# Changing a minibinder against a Gcp-like domain

The surface our binder covers is mostly helical, with leucine, isoleucine, methionine and tryptophan side chains lying among small polar residues and a few acidic ones. It belongs to a Gcp-like domain-containing protein from the Parcubacteria group.

The target sequence is: MYLVIDVTTENPQLILYQSKKMIATYSWSGISDLSEKLLVEIDKFLAVNKIKLADVKKFRAKTNPRFMMTSNIVKTTVSILKWANG

Our starting minibinder, 81 residues long, is: QKLKLLIDETEQKAEILESQDDPKEAVKEFQKADKEFKKLVDPGKAPPFDFFGPGKSATKKEIQDVVKFLKELIKFLKRIA

In silico complex, binder last:
């Protein structure tokens, strides 16, 4: 199972893939609150879809280099989730 | 054990950023602590806490945003531990 965290727009999006098939997606308006909301929204998204973090084997960040801090927060989140599950 | 180590490191990093009034000193001490953390873990496997880029330049707002994220990260890690 594969989680994509997409912050290329002002509407952050979470996308869950299984076997290359998109099985769930969720977005919210609030790129400015990303520091406070990202991990909460990830936790909610997994819970609503009845997915445990341990079941997610792959993580990807999609970022816009124009938004350096947002990009670094998402990249750090992906790295931490990979390390926690690895 | 991995999660406990990451929780402790994240708490230390948040405290470093909150204890410094000067953004430049805050980033300097943060990056120094991260360098020491990487020596304690396998360098290729340590999570990067790379928020500030190579210039060690950050605004007070950016430091506050990182602190907010680190505090949420601590809560998240404790929930999954």

The binder meets this surface with its third helix, the long loop before it, and the beginning of its first helix. All structures here are computed, and every verdict on binding comes from assessing those models, with nothing measured. Each trial changes the binder and is compared with the parent sequence, the best design up to that point.

1. Is predicted binding to the target diminished in the F51L/L73Y variant? Yes, it is diminished, and the parent sequence stays. In the binder's loop, F51 lies against target I73 and T76 and makes a backbone hydrogen bond to target N72; the smaller leucine keeps only T76. In the third helix, tyrosine reaches the same target L39 and I80 as leucine did, but brings bulk and a hydroxyl to a greasy spot. Either change could be responsible.

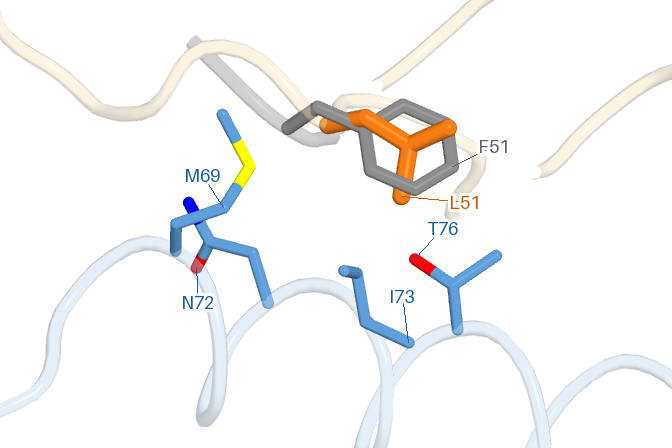
F51L beside target M69, N72, I73 and T76, with the old side chain in gray, the new one in orange and target residues in blue. Throughout, dashed lines are the polar contacts of just the one model drawn; some don't hold up in repeat predictions, and the text doesn't count them.

2. Should we consider F49M/G53P/F69Y a downgrade from the parent sequence? No, it is a predicted upgrade, and all three changes are carried forward. Tyrosine at binder position 69 keeps the ring against target S35, L39 and I73, adds T76, and hydrogen bonds to T77, a natural partner for a hydroxyl. In the loop, P53 picks up target M68, while M49 holds target I80 more loosely than phenylalanine did. The loop also gains backbone hydrogen bonds to target N72 and T76. We cannot divide the credit.

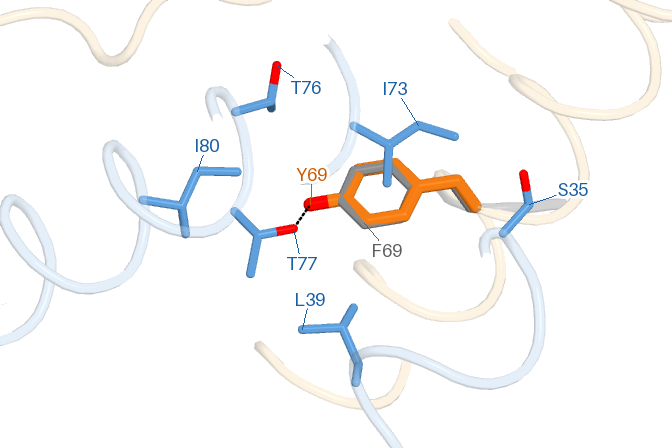
F69Y among target S35, L39, I73, T76, T77 and I80.

3. Is there any binding benefit from P48N/E62D/R79K? Yes, a predicted benefit, and this becomes the parent sequence. Loop residue N48 keeps proline's backbone hydrogen bond to target T76 and adds one to target S79, perhaps because asparagine frees the backbone from proline's ring. The third-helix changes preserve what was there: D62 still touches target M69, and K79 still forms a salt bridge with target D43. The gain belongs to the set, and comes although binder D50 loses its bond to target N72.

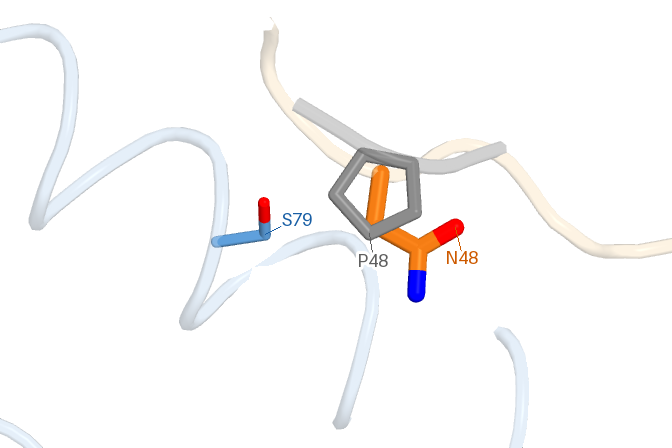
P48N next to target S79.

4. Could P47A/D62Y/Y69D weaken the interaction with the target? Yes, it is predicted to weaken it greatly, and we drop it. The model cannot place this variant reliably, so we can reason only from the old contacts. Binder P47 rested on target I80 and W83, D62 on target M69, and Y69 reached across target S35, L39, I73 and T76. A short, charged aspartate seems a poor substitute for that ring, though the other changes may contribute.

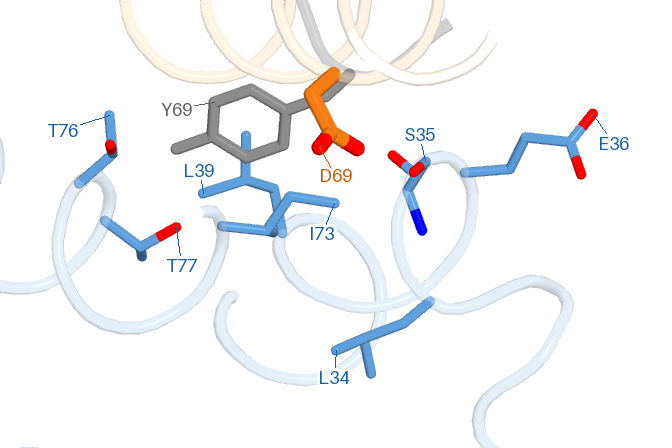
Y69D, laid onto the parent sequence's pose, with target L34, S35, E36, L39, I73, T76 and T77.

5. Does L3T/V66Q/E72P diminish binding in the model? Yes, it does, so the parent sequence stands. Binder V66 sat against target M69, whereas the polar glutamine finds no lasting partner, and binder D62 loses M69 too. P72 still touches target E36, but a proline in the middle of the third helix probably strains it. Position 3, in the first helix, only grazes the target with either residue.

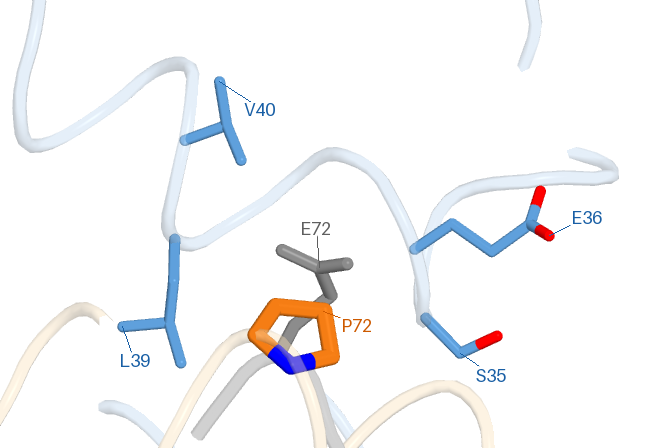
E72P near target S35, E36, L39 and V40.

6. Would Q1S/D50G count as a downgrade? No, it is an upgrade in the predictions, and both changes are kept. Binder position 1 stays clear of the target, and loop position 50 only brushes target N72 and T76, before and after. Its neighbor M49, however, now settles against target T76. Glycine may let the loop fit more closely, but this is an inference from a pair of changes with little direct contact.

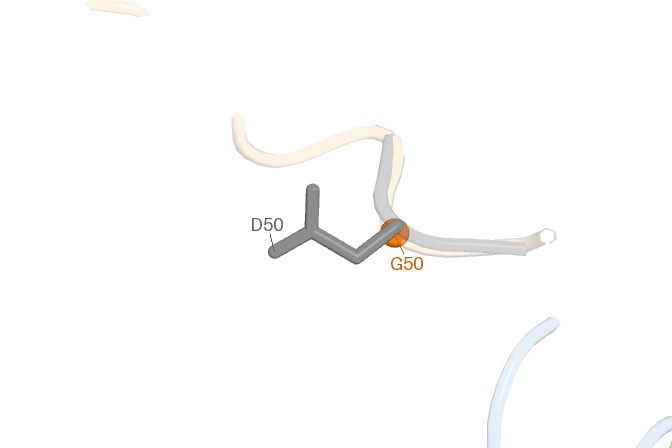
D50G, with no target residue near enough to be drawn.

7. Does A46P/Y69F/K79R bring any benefit? None; it is a predicted liability, and we set it aside. Binder F69 retains the ring's contacts with target S35, L39, I73 and T76, but has no hydroxyl for target T77. R79 keeps the salt bridge to target D43 without lysine's additional close packing, and loop position 46 remains marginal. The result is consistent with a useful hydroxyl at 69, although it does not isolate it.

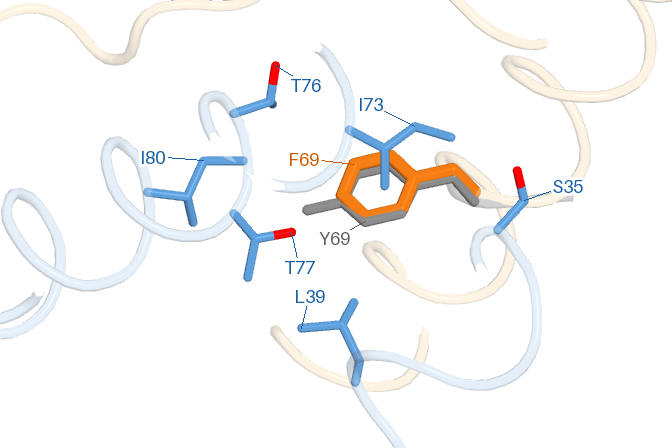
Y69F among target S35, L39, I73, T76, T77 and I80.

8. Might D8N/T10S/I80Q weaken the interaction? Yes, it likely does, by the computed comparison, and is not kept. Binder positions 8 and 10, in the first helix, make no lasting contact with the target. Near the end of the third helix, glutamine sits closer to target L53 than isoleucine did, but a polar amide is an indifferent partner for leucine. Binder D65 also loses its backbone hydrogen bond to target S35.

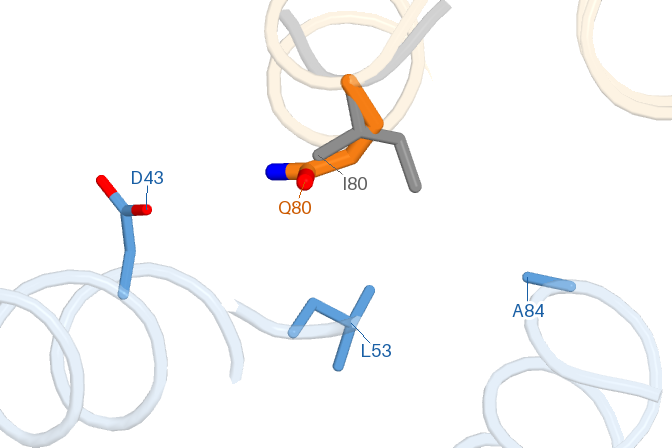
Binder I80Q with target D43, L53 and A84.

9. Is modelled binding diminished in the I63V/Y69E variant? Yes, greatly, and the parent sequence remains. Binder position 63 is off the interface with either residue. E69 still hydrogen bonds to target T77 and touches S35 and I73, but gives up target L39 and T76. Keeping the hydrogen bond is evidently not enough here; the likely problem is a charge placed where a ring covered nonpolar surface.

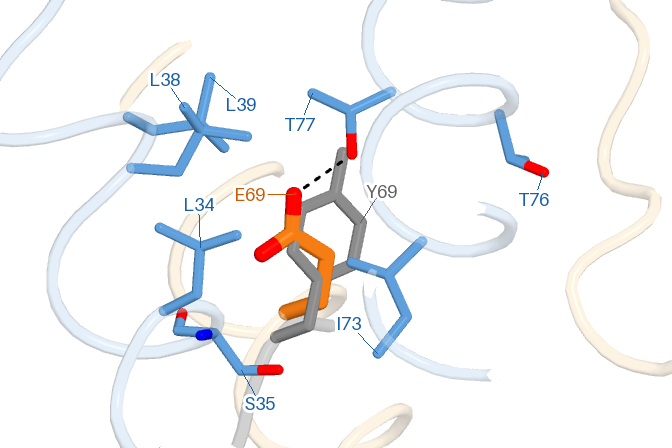
Y69E with target L34, S35, L38, L39, I73, T76 and T77.

10. Should M49I/L73F be considered a downgrade? Yes, a large predicted downgrade, which we discard. On a first look it seems harmless, since binder I49 adds target I80 to its contact with T76, and F73 still meets target L39 and I80. Yet binder Y69 loses target T76, and N48 loses its backbone bond to that same threonine. A bulkier ring at 73, or a branched residue in the loop, may displace its neighbors.

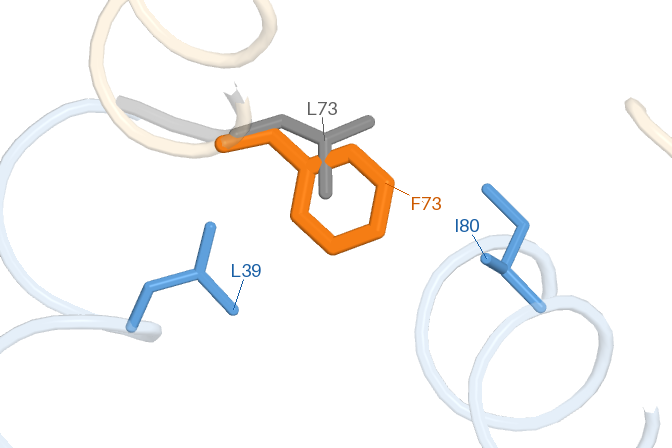
L73F against target L39 and I80.

11. Is there any benefit from E11K/F30H/V41H? None; the models make it a liability, and it goes no further. Binder positions 11 and 30, in the first and second helices, do not engage the target, and loop residue 41 loses its faint touch on target W83. Binder K45 also loses its backbone hydrogen bond to W83. The direct contacts explain little, though replacing two hydrophobic residues with histidine could unsettle the binder's own fold.

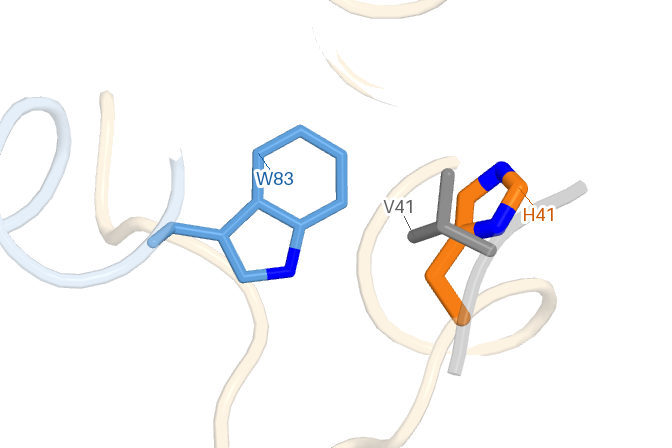
V41H near target W83.

12. Could S19K/K56R weaken the interaction? That is unlikely; predicted binding stays similar, and we keep the parent sequence. Binder position 19, in the first helix, is away from the target. In the loop, arginine lies against target M68 as lysine did, plausibly because both have a long hydrocarbon stretch to offer. Binder K79 loses some packing with target D43, with no clear cost.

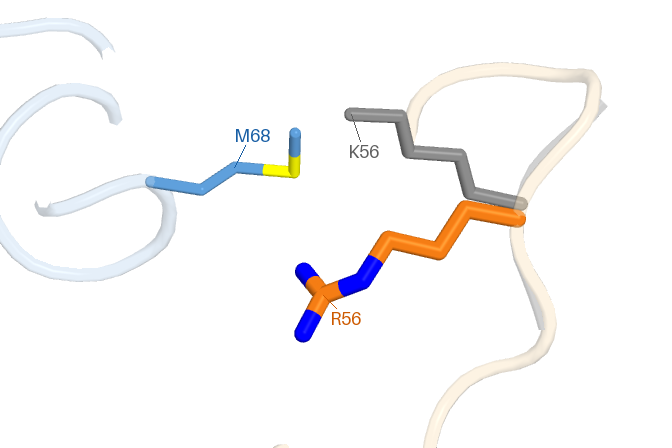
K56R beside target M68.

13. Does E9G/D34A/I80Q diminish predicted binding? Yes, it does, and is not carried forward. Binder positions 9 and 34 are off the interface, although glycine may destabilize the first helix. Q80 again moves against target L53, and several new contacts elsewhere fail to compensate. Both trials containing I80Q fare worse, which casts suspicion on the glutamine without separating it from its companions.

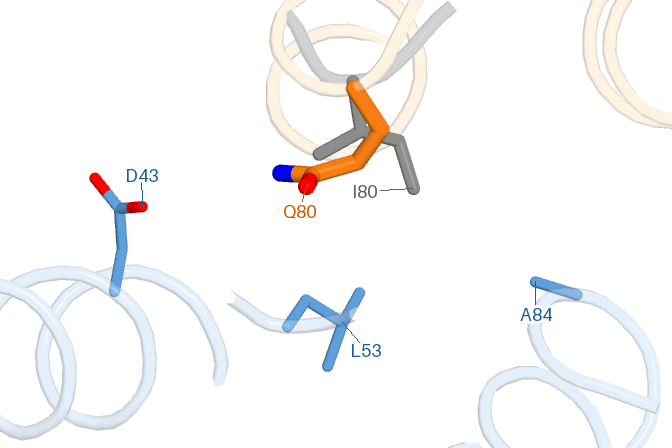
Binder I80Q alongside target D43, L53 and A84.

14. Is Q20I/S57P a downgrade from the parent sequence? No, it is essentially a lateral move in the predictions, so the parent sequence stays. Both positions lie in binder loops, and neither holds on to the target before or after. These loops appear to accommodate the new side chains without disturbing the interface.

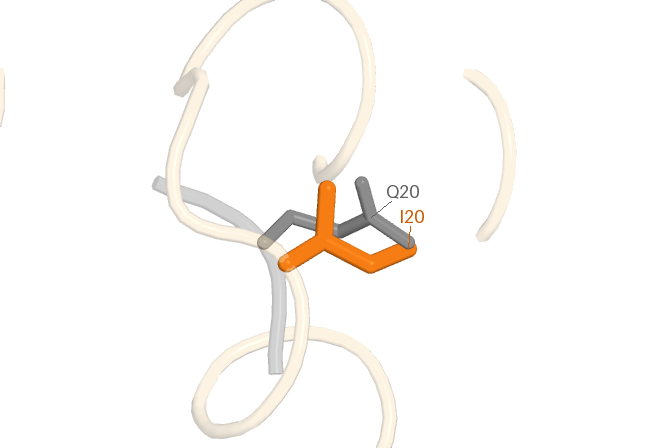
Q20I, with no target residue within drawing range.

15. Do we get any benefit from K2F/K79F? None; it is a severe predicted liability, and we drop it. Binder K2 lay against target W83 and A84 and hydrogen bonded to the backbone of W83; phenylalanine keeps only the packing on the tryptophan. F79 loses target D43 altogether, salt bridge included. Both lysines were making polar interactions that a phenyl ring cannot supply, which probably accounts for the loss.

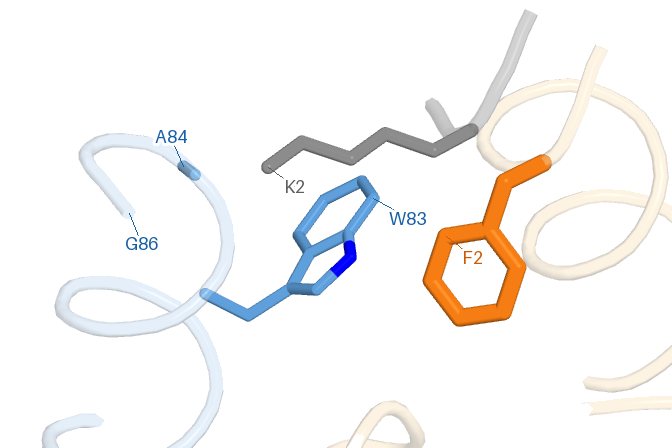
K2F near target W83, A84 and G86.

16. Might E72D/L77I/K79W weaken the interaction? Yes, it is expected to weaken it sharply, and the parent sequence stands. All three changes fall in the third helix. The shorter D72 only skims target E36, where glutamate rested against it, and I77 loses leucine's slight contact with target I80. W79, like phenylalanine before it, leaves target D43 without its salt bridge, again suggesting that this position needs a positive charge.

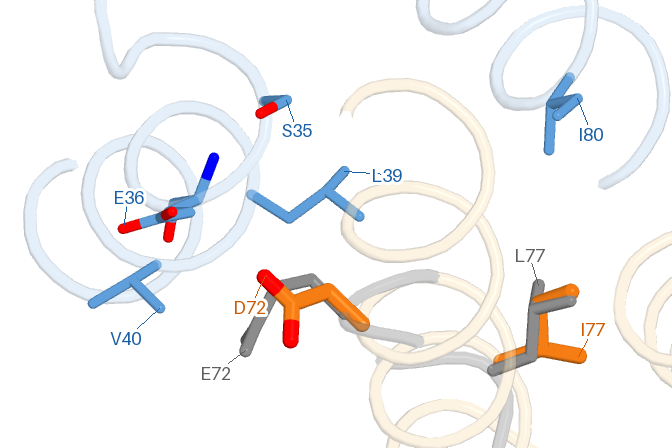
E72D and L77I with target S35, E36, L39, V40 and I80.

17. Is computed binding diminished in the L73P/F76M variant? Yes, markedly, and it is not kept. Binder F76 spanned target L39, L53 and L81, whereas methionine misses L53. P73 still touches target L39 and I80, but probably distorts the third helix, and binder D65 loses its backbone bond to target S35. Tyrosine, phenylalanine and proline at 73 all keep leucine's partners and all appear in poorer designs, so shape may matter more than touch.

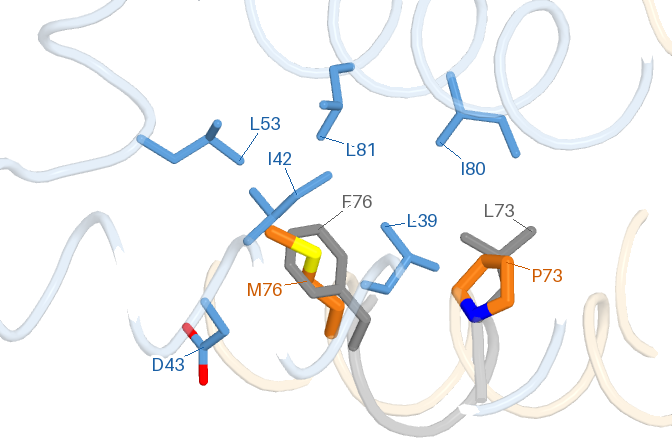
F76M and L73P with target L39, I42, D43, L53, I80 and L81.

18. Should we regard L6I/K45Q/Y69A as a downgrade? Yes, a steep one in the models, and we set it aside. Binder A69 reaches only target S35, abandoning L39, I73, T76 and the hydrogen bond to T77, probably the main cost. In the first helix, I6 keeps target W83 but loses target I80. Loop residue Q45 retains the bond to W83, as is reasonable for an interaction made through the backbone.

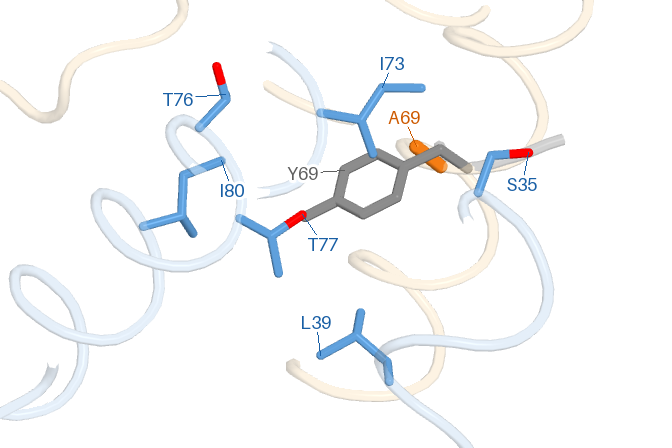
Y69A among target S35, L39, I73, T76, T77 and I80.

19. Is there any benefit from V67I/Y69E/K79R? None; it is a major predicted liability, and the parent sequence stays. Binder position 67 makes no lasting target contact, and R79 preserves the salt bridge to target D43. E69 once more bonds to target T77 while losing L39 and T76. A new salt bridge from binder K68 to target E36 does not rescue it. The shared glutamate is the likeliest reason that this trial and trial 9 fare alike.

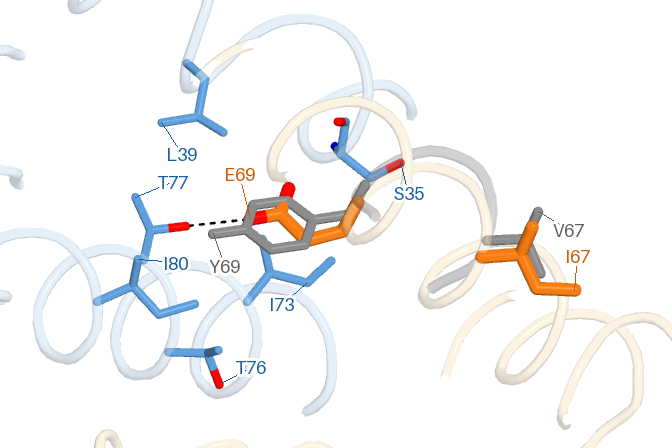
Y69E and V67I with target S35, L39, I73, T76, T77 and I80.

The best design overall comes from trial 6 and carries Q1S/P48N/F49M/D50G/G53P/E62D/F69Y/R79K. Its predicted binding is far better than that of the starting design, and its interface is modelled with confidence.

Its sequence is: SKLKLLIDETEQKAEILESQDDPKEAVKEFQKADKEFKKLVDPGKAPNMGFFPPGKSATKKDIQDVVKYLKELIKFLKKIA

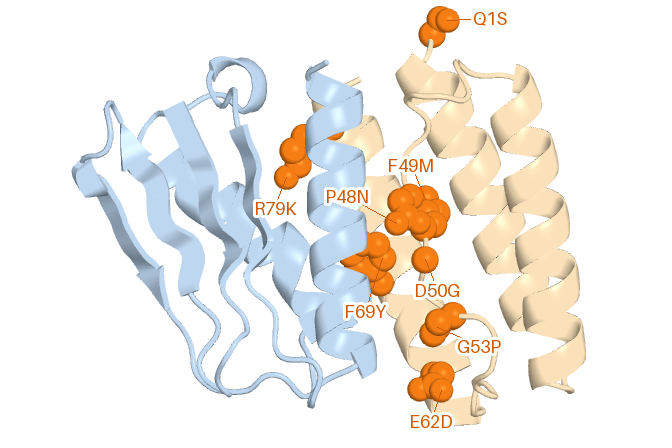
The whole final complex, with the target in pale blue, the binder in pale orange and side chains that differ from the start as orange spheres.

What, then, does this target want from a binder? Remembering that the changes came in groups, we can say that the predictions favor a third helix with tyrosine at 69, its ring covering target L39, I73 and T76 and its hydroxyl meeting T77. They favor leucine at binder 73 against target L39 and I80, phenylalanine at binder 76 across target L39, L53 and L81, and valine at 66 on target M69. Binder 79 should be positively charged to pair with target D43, with lysine in the best design.

In the loop, the predictions favor F51 against target I73 and T76, and a backbone able to hydrogen bond to target N72, T76 and S79, as in the stretch N48, M49, G50, F51. Around target W83, they favor keeping the binder's K2, L6 and P47, along with the backbone bond from position 45.

They disfavor acidic or tiny residues at binder 69, aromatic rings at 73 or in place of the lysines at 2 and 79, prolines within the third helix, and, more tentatively, glutamine at 66 or 80. A new contact is no guarantee of progress, since many poorer variants gain some while losing those that appear to carry the interface.